Mutating a minibinder against a GNAT family acetyltransferase

The binder covers a patch where a helix runs beside beta strands on the target, a GNAT family N-acetyltransferase from Lactobacillaceae. It is a 65-residue minibinder with two helices and an N-terminal loop. Every structure and outcome here is a computer prediction, and nothing has been measured in a lab.

Target sequence: MNLTWYVKQFTGLTTTQLHDIYQLRAKTFVKEQSRSYQDPDDTDLTARHVFAYDHGRLVAYARIYEHAGIVSFGRITTDSDYRGTGLGKQLMNHVMAILKVHYRDATIEIDAQTQVRKFYEKFGLIAEGQPYTDLGAEVIKMHAPAKKLVLA

Starting binder: QRRRSFFNSFDDEDEAMLQELMQALNRYEEARARSDDGGDEEVRAAYAELMAAFRKMRKRMEEKQ

Predicted complex (target, then binder):
Amino acid sequence: MNLTWYVKQFTGLTTTQLHDIYQLRAKTFVKEQSRSYQDPDDTDLTARHVFAYDHGRLVAYARIYEHAGIVSFGRITTDSDYRGTGLGKQLMNHVMAILKVHYRDATIEIDAQTQVRKFYEKFGLIAEGQPYTDLGAEVIKMHAPAKKLVLA
Amino acid sequence: QRRRSFFNSFDDEDEAMLQELMQALNRYEEARARSDDGGDEEVRAAYAELMAAFRKMRKRMEEKQ
């Protein structure tokens, strides 16, 4: 595996990169998870897109975005053929590295599905409050100062 | 909205330096995957490059503040 990593603003994406990103996200969140929501949204227009190719194939994606002065990340996905290869951890380490250096003074906050809470705890995120239902999923807020995040 | 916050600090130089950091991180993770302990010279060299890339980016961000 010889990965090439990118971080881009929306306007810096090529049309092929945007196509590949939406194809991977749709495969993961709409097809595999049977989610009935519109996966592309207006957050994509202002997000920083983090992604990796393996020989012309998009295999990893995440987005980093700001809302009301809080920095978040989401849409974490990897190609299903790469499951069990450590690529999900690599993707998170790249996201954490960007957050630690470029967003150093930010508070990071996400809404994590409760079944993946322990995964995010490995990177220094801490659950706060009680789980609640949001759009049919059980979620919990997790947060950390960006400078306190760690690579796993 | 906090327009000047984090949204407006990302420029072409930041992108280039983040790209260097991400390449250094990828090389470090690959070197670690090939090694069965932390004493390997390749792993140590890749870690040093990763730390240098972190320091370079941090210095850049401090200069912008």
């Amino acid at each position: 595996m010889n990965l090439t990593w990118y971080v881009k603003q929306f306007t810096g994406l090529t049309t092929t990169q945007l196509h590949d990103i939406y194809q991977l996200r749709a495969k993961t969140f709409v097809k595999e998870q049977s989610r009935s929501y519109q996966d592309p949204d207006d957050t994509d227009l202002t997000a920083r897109h983090v992604f990796a190719y393996d020989h012309g194939r998009l295999v990893a994606y995440a987005r980093i975005y700001e809302h009301a002065g809080i920095v978040s990340f989401g849409r974490i996905t990897t190609d299903s053929d790469y499951r069990g290869t450590g690529l999900g951890k690599q993707l998170m380490n790249h996201v954490m590295a960007i957050l630690k250096v470029h967003y150093r003074d930010a508070t990071i906050e996400i809404d994590a599905q409760t079944q993946v809470r322990k995964f995010y705890e490995k990177f220094g995120l801490i659950a706060e409050g009680q789980p609640y239902t949001d759009l049919g999923a059980e979620v919990i807020k997790m947060h950390a100062p960006a400078k306190k995040l760690v690579l796993a | 909205q906090r327009r000047r916050s984090f949204f407006n600090s990302f420029d072409d130089e930041d992108e280039a330096m983040l790209q260097e950091l991400m390449q250094a991180l990828n090389r470090y993770e690959e070197a670690r995957a090939r090694s069965d302990d932390g004493g390997d010279e390749e792993v140590r060299a890749a870690y040093a490059e990763l730390m240098a890339a972190f320091r370079k980016m941090r210095k850049r961000m401090e200069e912008k503040q």

Each variant is made from, and compared with, the best design so far, called the incumbent. Mutated residues always belong to the binder.

Take arginine in place of Phe10, a loop residue that packs against the target's Arg48 and His102. Is this expected to enhance or reduce affinity? It is expected to reduce it sharply. The binder no longer docks convincingly, perhaps because the mutation brings a positive charge up to the target's own arginine.

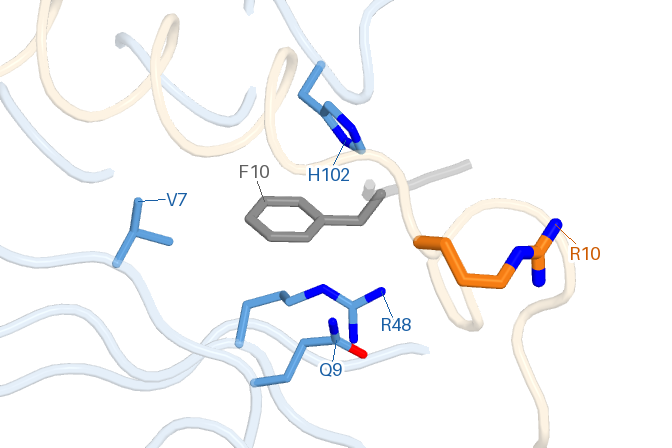
Arginine in place of Phe10, laid onto the incumbent's pose near the target's Arg48 and His102, with the old side chain gray, the new one orange and target residues blue. Only one of the repeated predictions is pictured each time, with dashes for its possible hydrogen bonds; the text follows the consensus of the predictions, so the two can differ.

Consider methionine in place of Ser9, which grazes the target's His102, with valine in place of Leu25, which rests on the target's Asn93, His94 and Leu151. Does this variant gain or lose predicted affinity? Neither, so the incumbent stays. Met9 makes no lasting contact, while Val25 keeps Asn93 and His94 but lets go of Leu151. The binder's Arg32 gains a hydrogen bond to the backbone of the target's Ala152, which may help offset that loss.

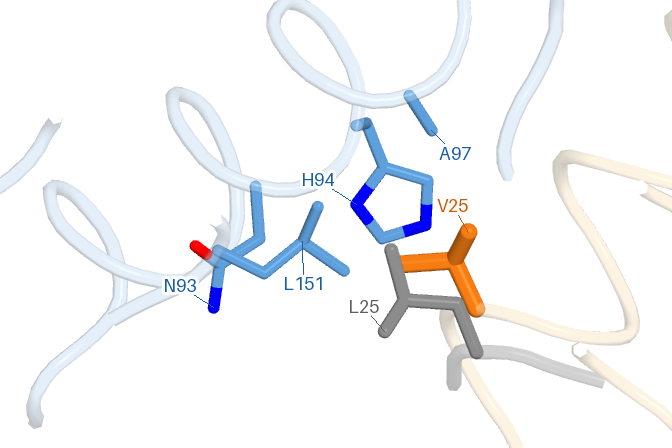
Valine in place of Leu25, with the target's Asn93, His94, Ala97 and Leu151.

What is the predicted effect on binding of phenylalanine in place of that same Leu25, on the first helix? It is strongly unfavourable. No reliable pose emerges. The space against the target's helix seems to accept a branched aliphatic side chain but not a large, rigid ring.

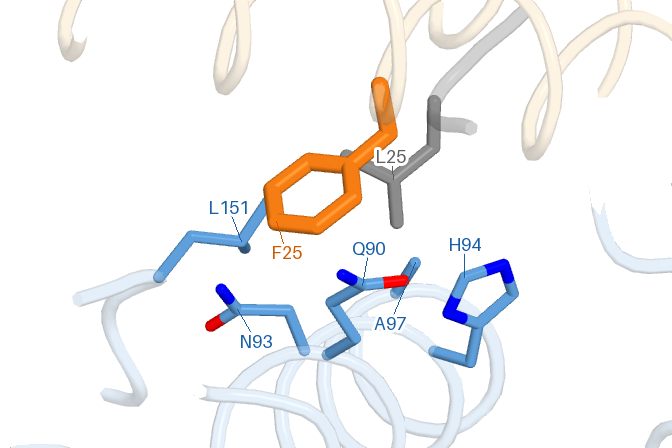
Phenylalanine in place of Leu25, with the target's Asn93, His94, Ala97 and Leu151.

Put asparagine in place of Ser35, which stands clear of the target, and leucine in place of Met61, which leans on the target's His102. Would the modelled complex be more or less stable? Less stable. Asn35 stays clear and Leu61 still meets His102, but the binder's Asp14 loses that histidine and its Gln19 loses a hydrogen bond to the backbone of the target's Trp5. The first helix may have shifted, though neither mutation can be singled out.

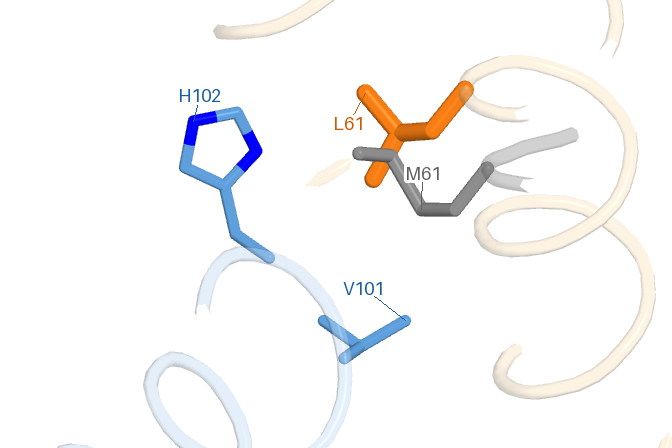
Leucine in place of Met61, with the target's Val101 and His102.

Would a variant with leucine in place of Glu15, which just brushes the target's Val7 and Lys8, be predicted to outcompete the incumbent? No, it would plausibly lose. Its placement on the target becomes uncertain. Despite the light contact, the glutamate may offer a useful attraction to Lys8 that leucine cannot.

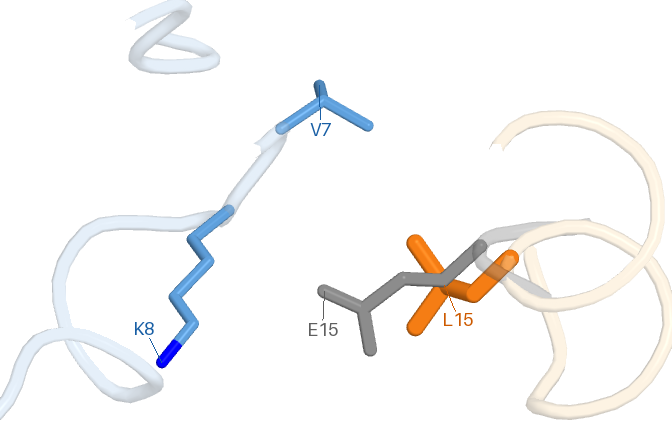
Leucine in place of Glu15, with the target's Val7 and Lys8.

The binder's Phe6 lies against the target's Val71, Tyr103, Asp105 and Ala106. What is the expected outcome of arginine in place of Phe6? Probably unchanged binding, and the incumbent stays. Arg6 finds no regular partner, and the binder's Asp14 slips off the target's His102. Losing the ring's packing at so little cost suggests that this part of the loop is a poor anchor.

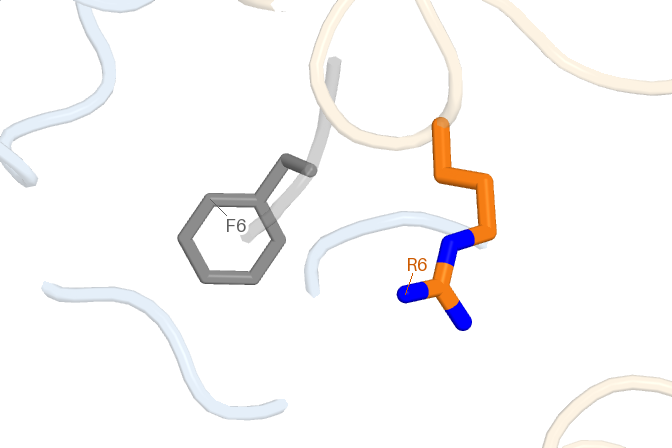
Arginine in place of Phe6, with the old binder laid onto the new pose and no target residue near enough to draw.

Is glutamate in place of Met61, which packs on the target's His102 from the second helix, expected to enhance or reduce affinity? It is expected to reduce it greatly. The model cannot place the binder with confidence. Methionine and leucine both offer the histidine a nonpolar surface, whereas a carboxylate probably pays too much to shed its water here.

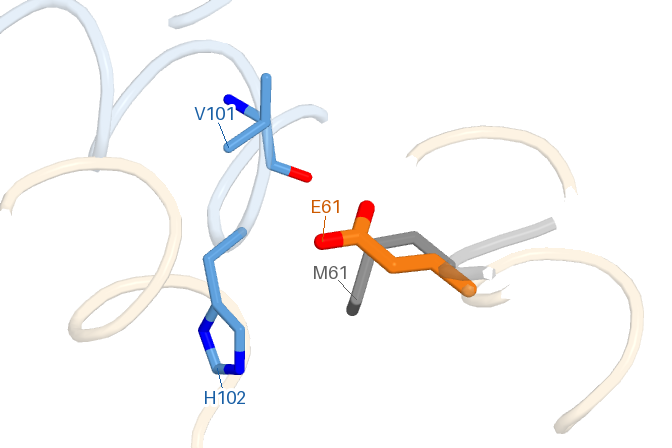
Glutamate in place of Met61, laid onto the incumbent's pose beside the target's Val101 and His102.

Take arginine in place of Met57, which touches the target's Val101, and methionine in place of Arg58, which packs against the target's like-charged Arg104. Is predicted affinity gained or lost? It is lost. Yet Arg57 keeps Val101 and hydrogen-bonds to the target's His102, while Met58 meets both Val101 and Arg104 without the repulsion. These contacts do not explain the decline, though a charge beside Val101 may be costly.

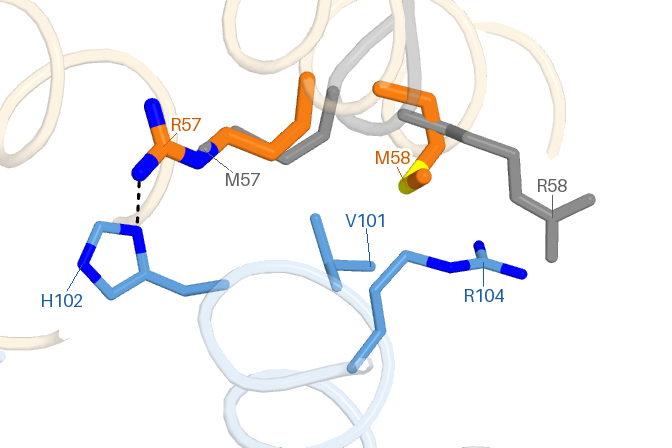
Arginine in place of Met57 and methionine in place of Arg58, with the target's Val101, His102 and Arg104.

How is valine in place of Phe10, the ring against the target's Arg48 and His102, predicted to affect binding? Favourably, and this variant becomes the incumbent. Val10 packs on the target's Gln9 instead, and the binder's Asp14 loses its packing on His102. A small, uncharged side chain may let the loop settle more easily than phenylalanine or arginine does, though the contacts alone do not show why.

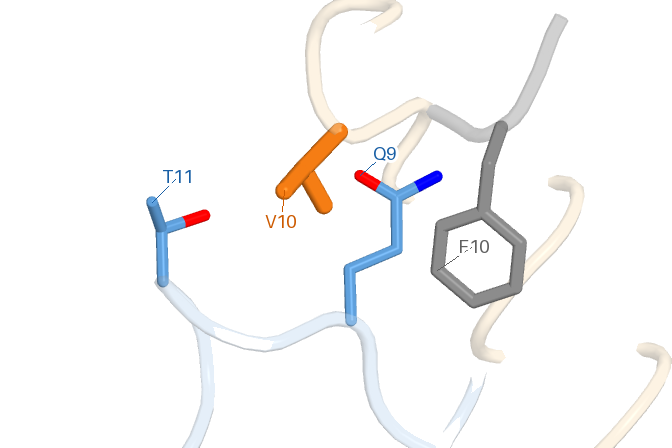
Valine in place of Phe10, with the old binder laid onto the new pose, beside the target's Gln9 and Thr11.

The binder's Leu18 nestles among the target's Val7, Ile98 and His102. Its Asn26 packs on the target's Trp5 and hydrogen-bonds to that residue and to the backbone of Leu3. With isoleucine in place of Leu18 and aspartate in place of Asn26, would the modelled complex be more or less stable? Much less stable. No dependable pose remains. Isoleucine branches closer to the backbone and aspartate lacks the amide's hydrogen-bond donor, so either could be responsible.

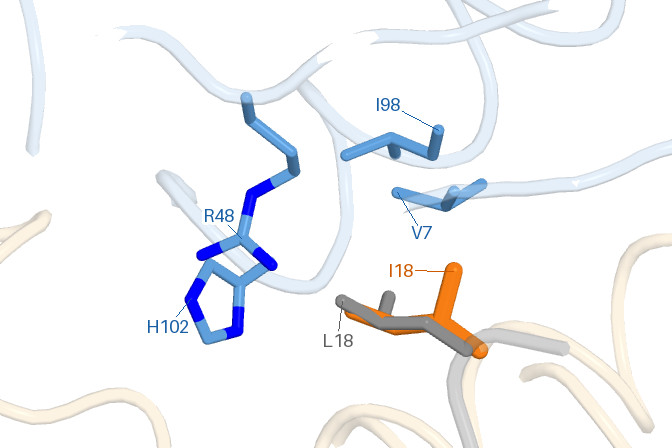
Isoleucine in place of Leu18, with the target's Val7, Arg48, Ile98 and His102.

Arg32 of the binder sits near the target's Lys89, another positive charge. Would phenylalanine in place of Arg32 be predicted to outcompete the incumbent? No, it would plausibly lose by a wide margin. The docking becomes unreliable even though a repulsion is removed. The incumbent's contacts do not account for this, but an exposed edge may simply suit a polar side chain.

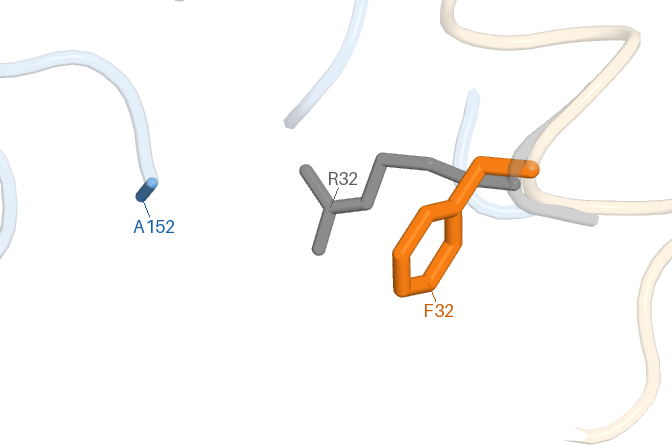
Phenylalanine in place of Arg32, with the target's Ala152.

Consider alanine in place of Asp14, now only skimming the target's His102, and alanine in place of Leu25, still against the target's Asn93, His94 and Leu151. What outcome is expected? Probably greatly diminished binding. The binder finds no settled position. Alanine may be too small for a space that leucine or valine fills, although losing Asp14 could also matter.

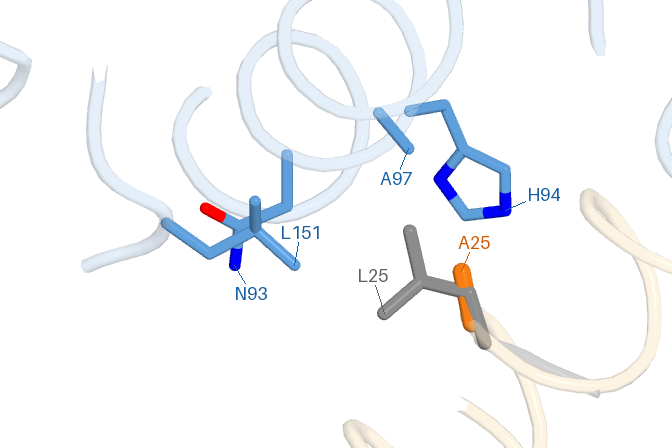
Alanine in place of Leu25, with the target's Asn93, His94, Ala97 and Leu151.

Take arginine in place of Phe6, which in this incumbent makes no lasting contact, and glutamine in place of Glu29, which packs on the target's Gln90 and hydrogen-bonds to its Asn93. Is the pair expected to enhance or reduce affinity? It is expected to enhance it greatly, and both mutations join the incumbent. Arg6 stays free, Gln29 keeps the glutamate's partners, and the binder's Asp14 returns to the target's His102. A neutral amide may suit the target's amides better than a charge does. Arg6 made little difference earlier, which points toward Gln29, but that was before Val10, and Gln29 is never tried alone.

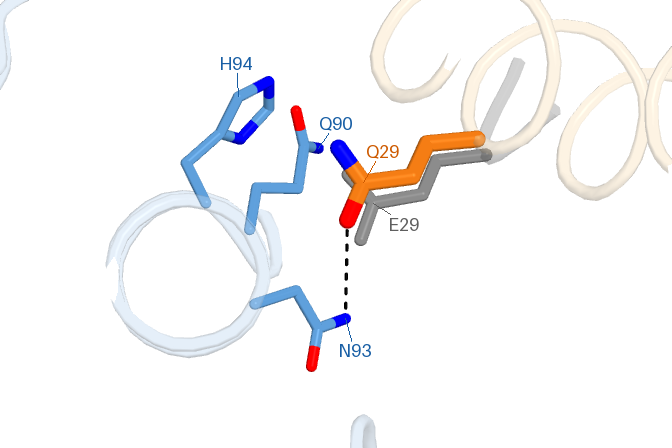
Glutamine in place of Glu29, with the target's Gln90, Asn93 and His94.

Put phenylalanine in place of Leu50, which has no regular target partner, and leucine in place of Met61, the neighbour of the target's His102. Does the variant gain or lose predicted affinity? Neither, and it is not kept. Phe50 reaches the target's Ala97 and Leu151, Leu61 retains His102, and the binder's Arg6 forms a salt bridge with the target's Asp105. However, the binder's Asp14 and Leu18 lose His102 and its Leu21 loses Ala97, so gains and losses may cancel.

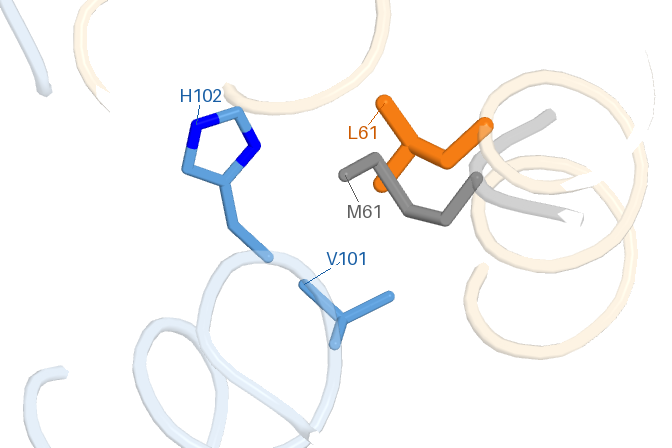
Leucine in place of Met61, shown beside the target's Val101 and His102.

The binder's Phe7 now has no steady hold on the target, while its Asn26 still bonds to the target's Trp5 and Leu3 backbone. What is the predicted effect on binding of aspartate in place of Phe7 with glutamine in place of Asn26? It is unfavourable. Asp7 remains unengaged, and Gln26 keeps Trp5 but gives up the bond to Leu3. That bond is a plausible cause, though this pair cannot establish it.

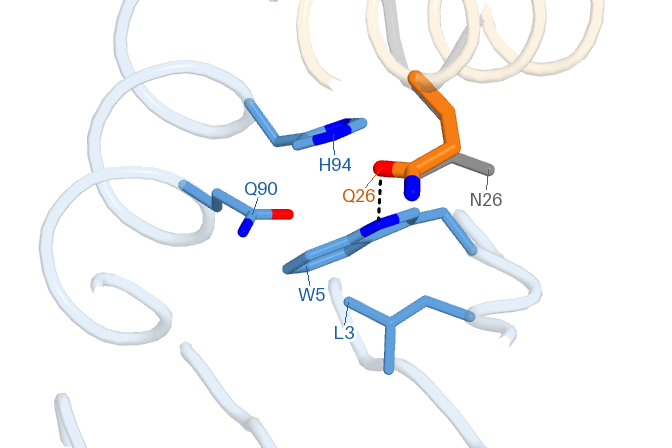
Glutamine in place of Asn26, with the target's Leu3, Trp5, Gln90 and His94.

If only glutamine in place of Asn26 went into the binder, at the same site by the target's Leu3 and Trp5, would the modelled complex be more or less stable? Less stable. Trp5 is again retained and the Leu3 bond lost, so this mutation is enough to do harm. The extra methylene probably carries the amide beyond the spot where it can serve both partners.

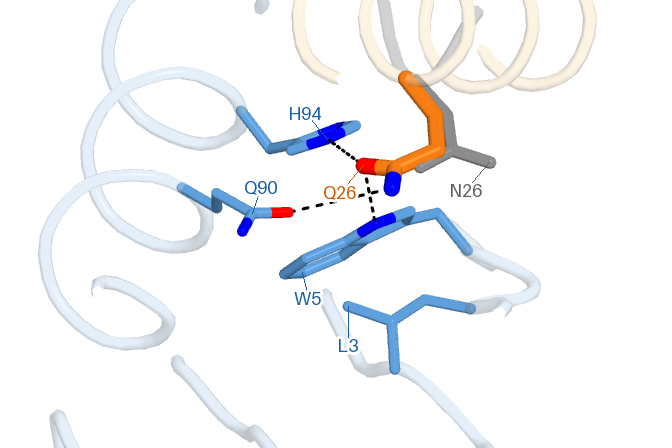
Glutamine alone in place of Asn26, with the target's Leu3, Trp5, Gln90 and His94.

Now combine glutamine in place of Asn26 with glutamine in place of Ala33, which lies off the interface. Would this variant be predicted to outcompete the incumbent? No, it would plausibly lose. Gln26 again holds Trp5 without Leu3, and Gln33 only grazes the target's Thr85 and Gln90, apparently too lightly to compensate.

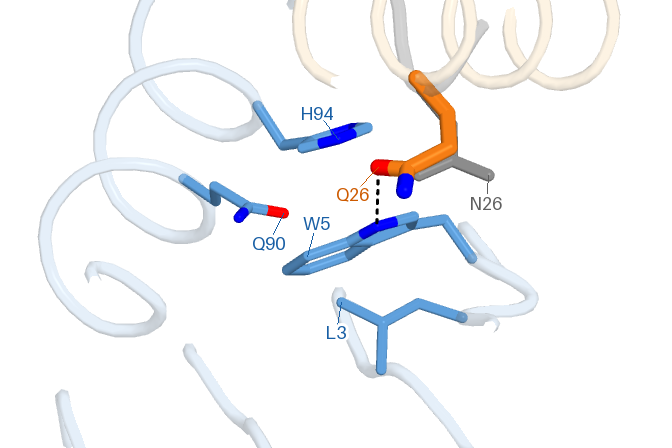
Glutamine in place of Asn26 in this double variant, with the target's Leu3, Trp5, Gln90 and His94.

What is the expected outcome of phenylalanine in place of Leu50, which makes no sustained contact, with no other mutation? Probably unchanged binding, so the incumbent stays. Phe50 packs on the target's Ala97 and Leu151, while the binder's Phe54 trades Ala97 for the target's Lys100. The new ring seems to take over a neighbour's job.

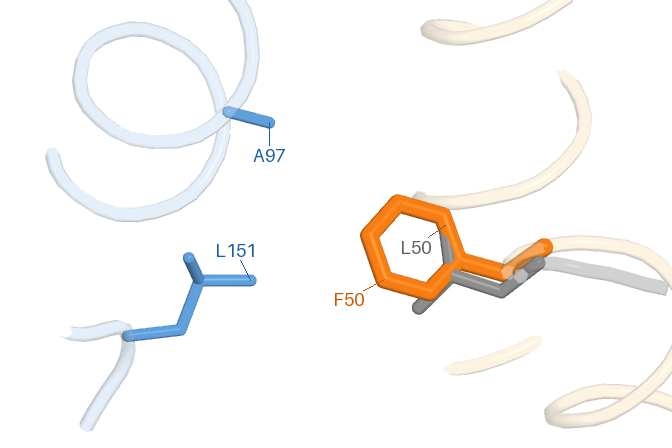
Phenylalanine in place of Leu50, with the target's Ala97 and Leu151.

The best design overall carries arginine in place of Phe6, valine in place of Phe10 and glutamine in place of Glu29. Its interface is confidently modelled, and it is predicted to bind far better than the starting binder.

Final binder: QRRRSRFNSVDDEDEAMLQELMQALNRYQEARARSDDGGDEEVRAAYAELMAAFRKMRKRMEEKQ

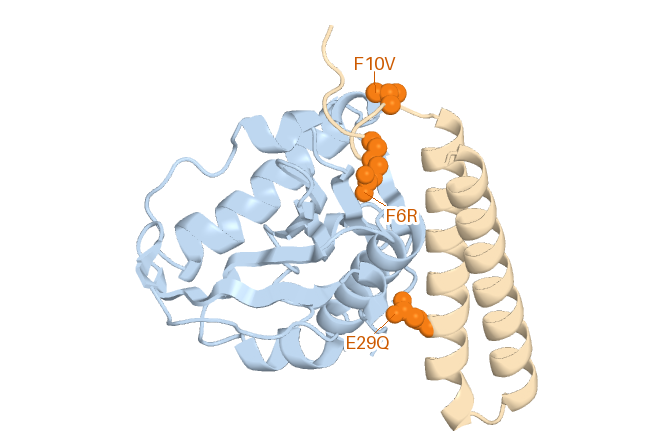
The whole final complex, with the target pale blue, the binder pale orange and the side chains that differ from the start as orange spheres.

The predictions favor a nonpolar core against the target's Val7, His94, Ala97, Ile98, Val101 and His102. The binder supplies it through Leu18, Leu21, Met22 and Leu25 on its first helix and Phe54, Met57 and Met61 on its second, although Leu21, Met22 and Phe54 are never varied. Binder position 25 appears to need a medium-sized aliphatic side chain, and position 61 an uncharged, greasy one.

Around that core, the predictions favor well-placed amides on the binder: Gln19 for the backbone of the target's Trp5 and Val7, Asn26 for its Leu3 and Trp5, and probably Gln29 for its Gln90 and Asn93. They also favor keeping the binder's Glu15 near the target's Lys8, keeping Arg32, and using a small nonpolar residue at position 10.

They argue against arginine at binder position 10, leucine at 15, phenylalanine at 25 or 32, a longer amide at 26 and a negative charge at 61. Extra packing from position 50 brings no predicted benefit.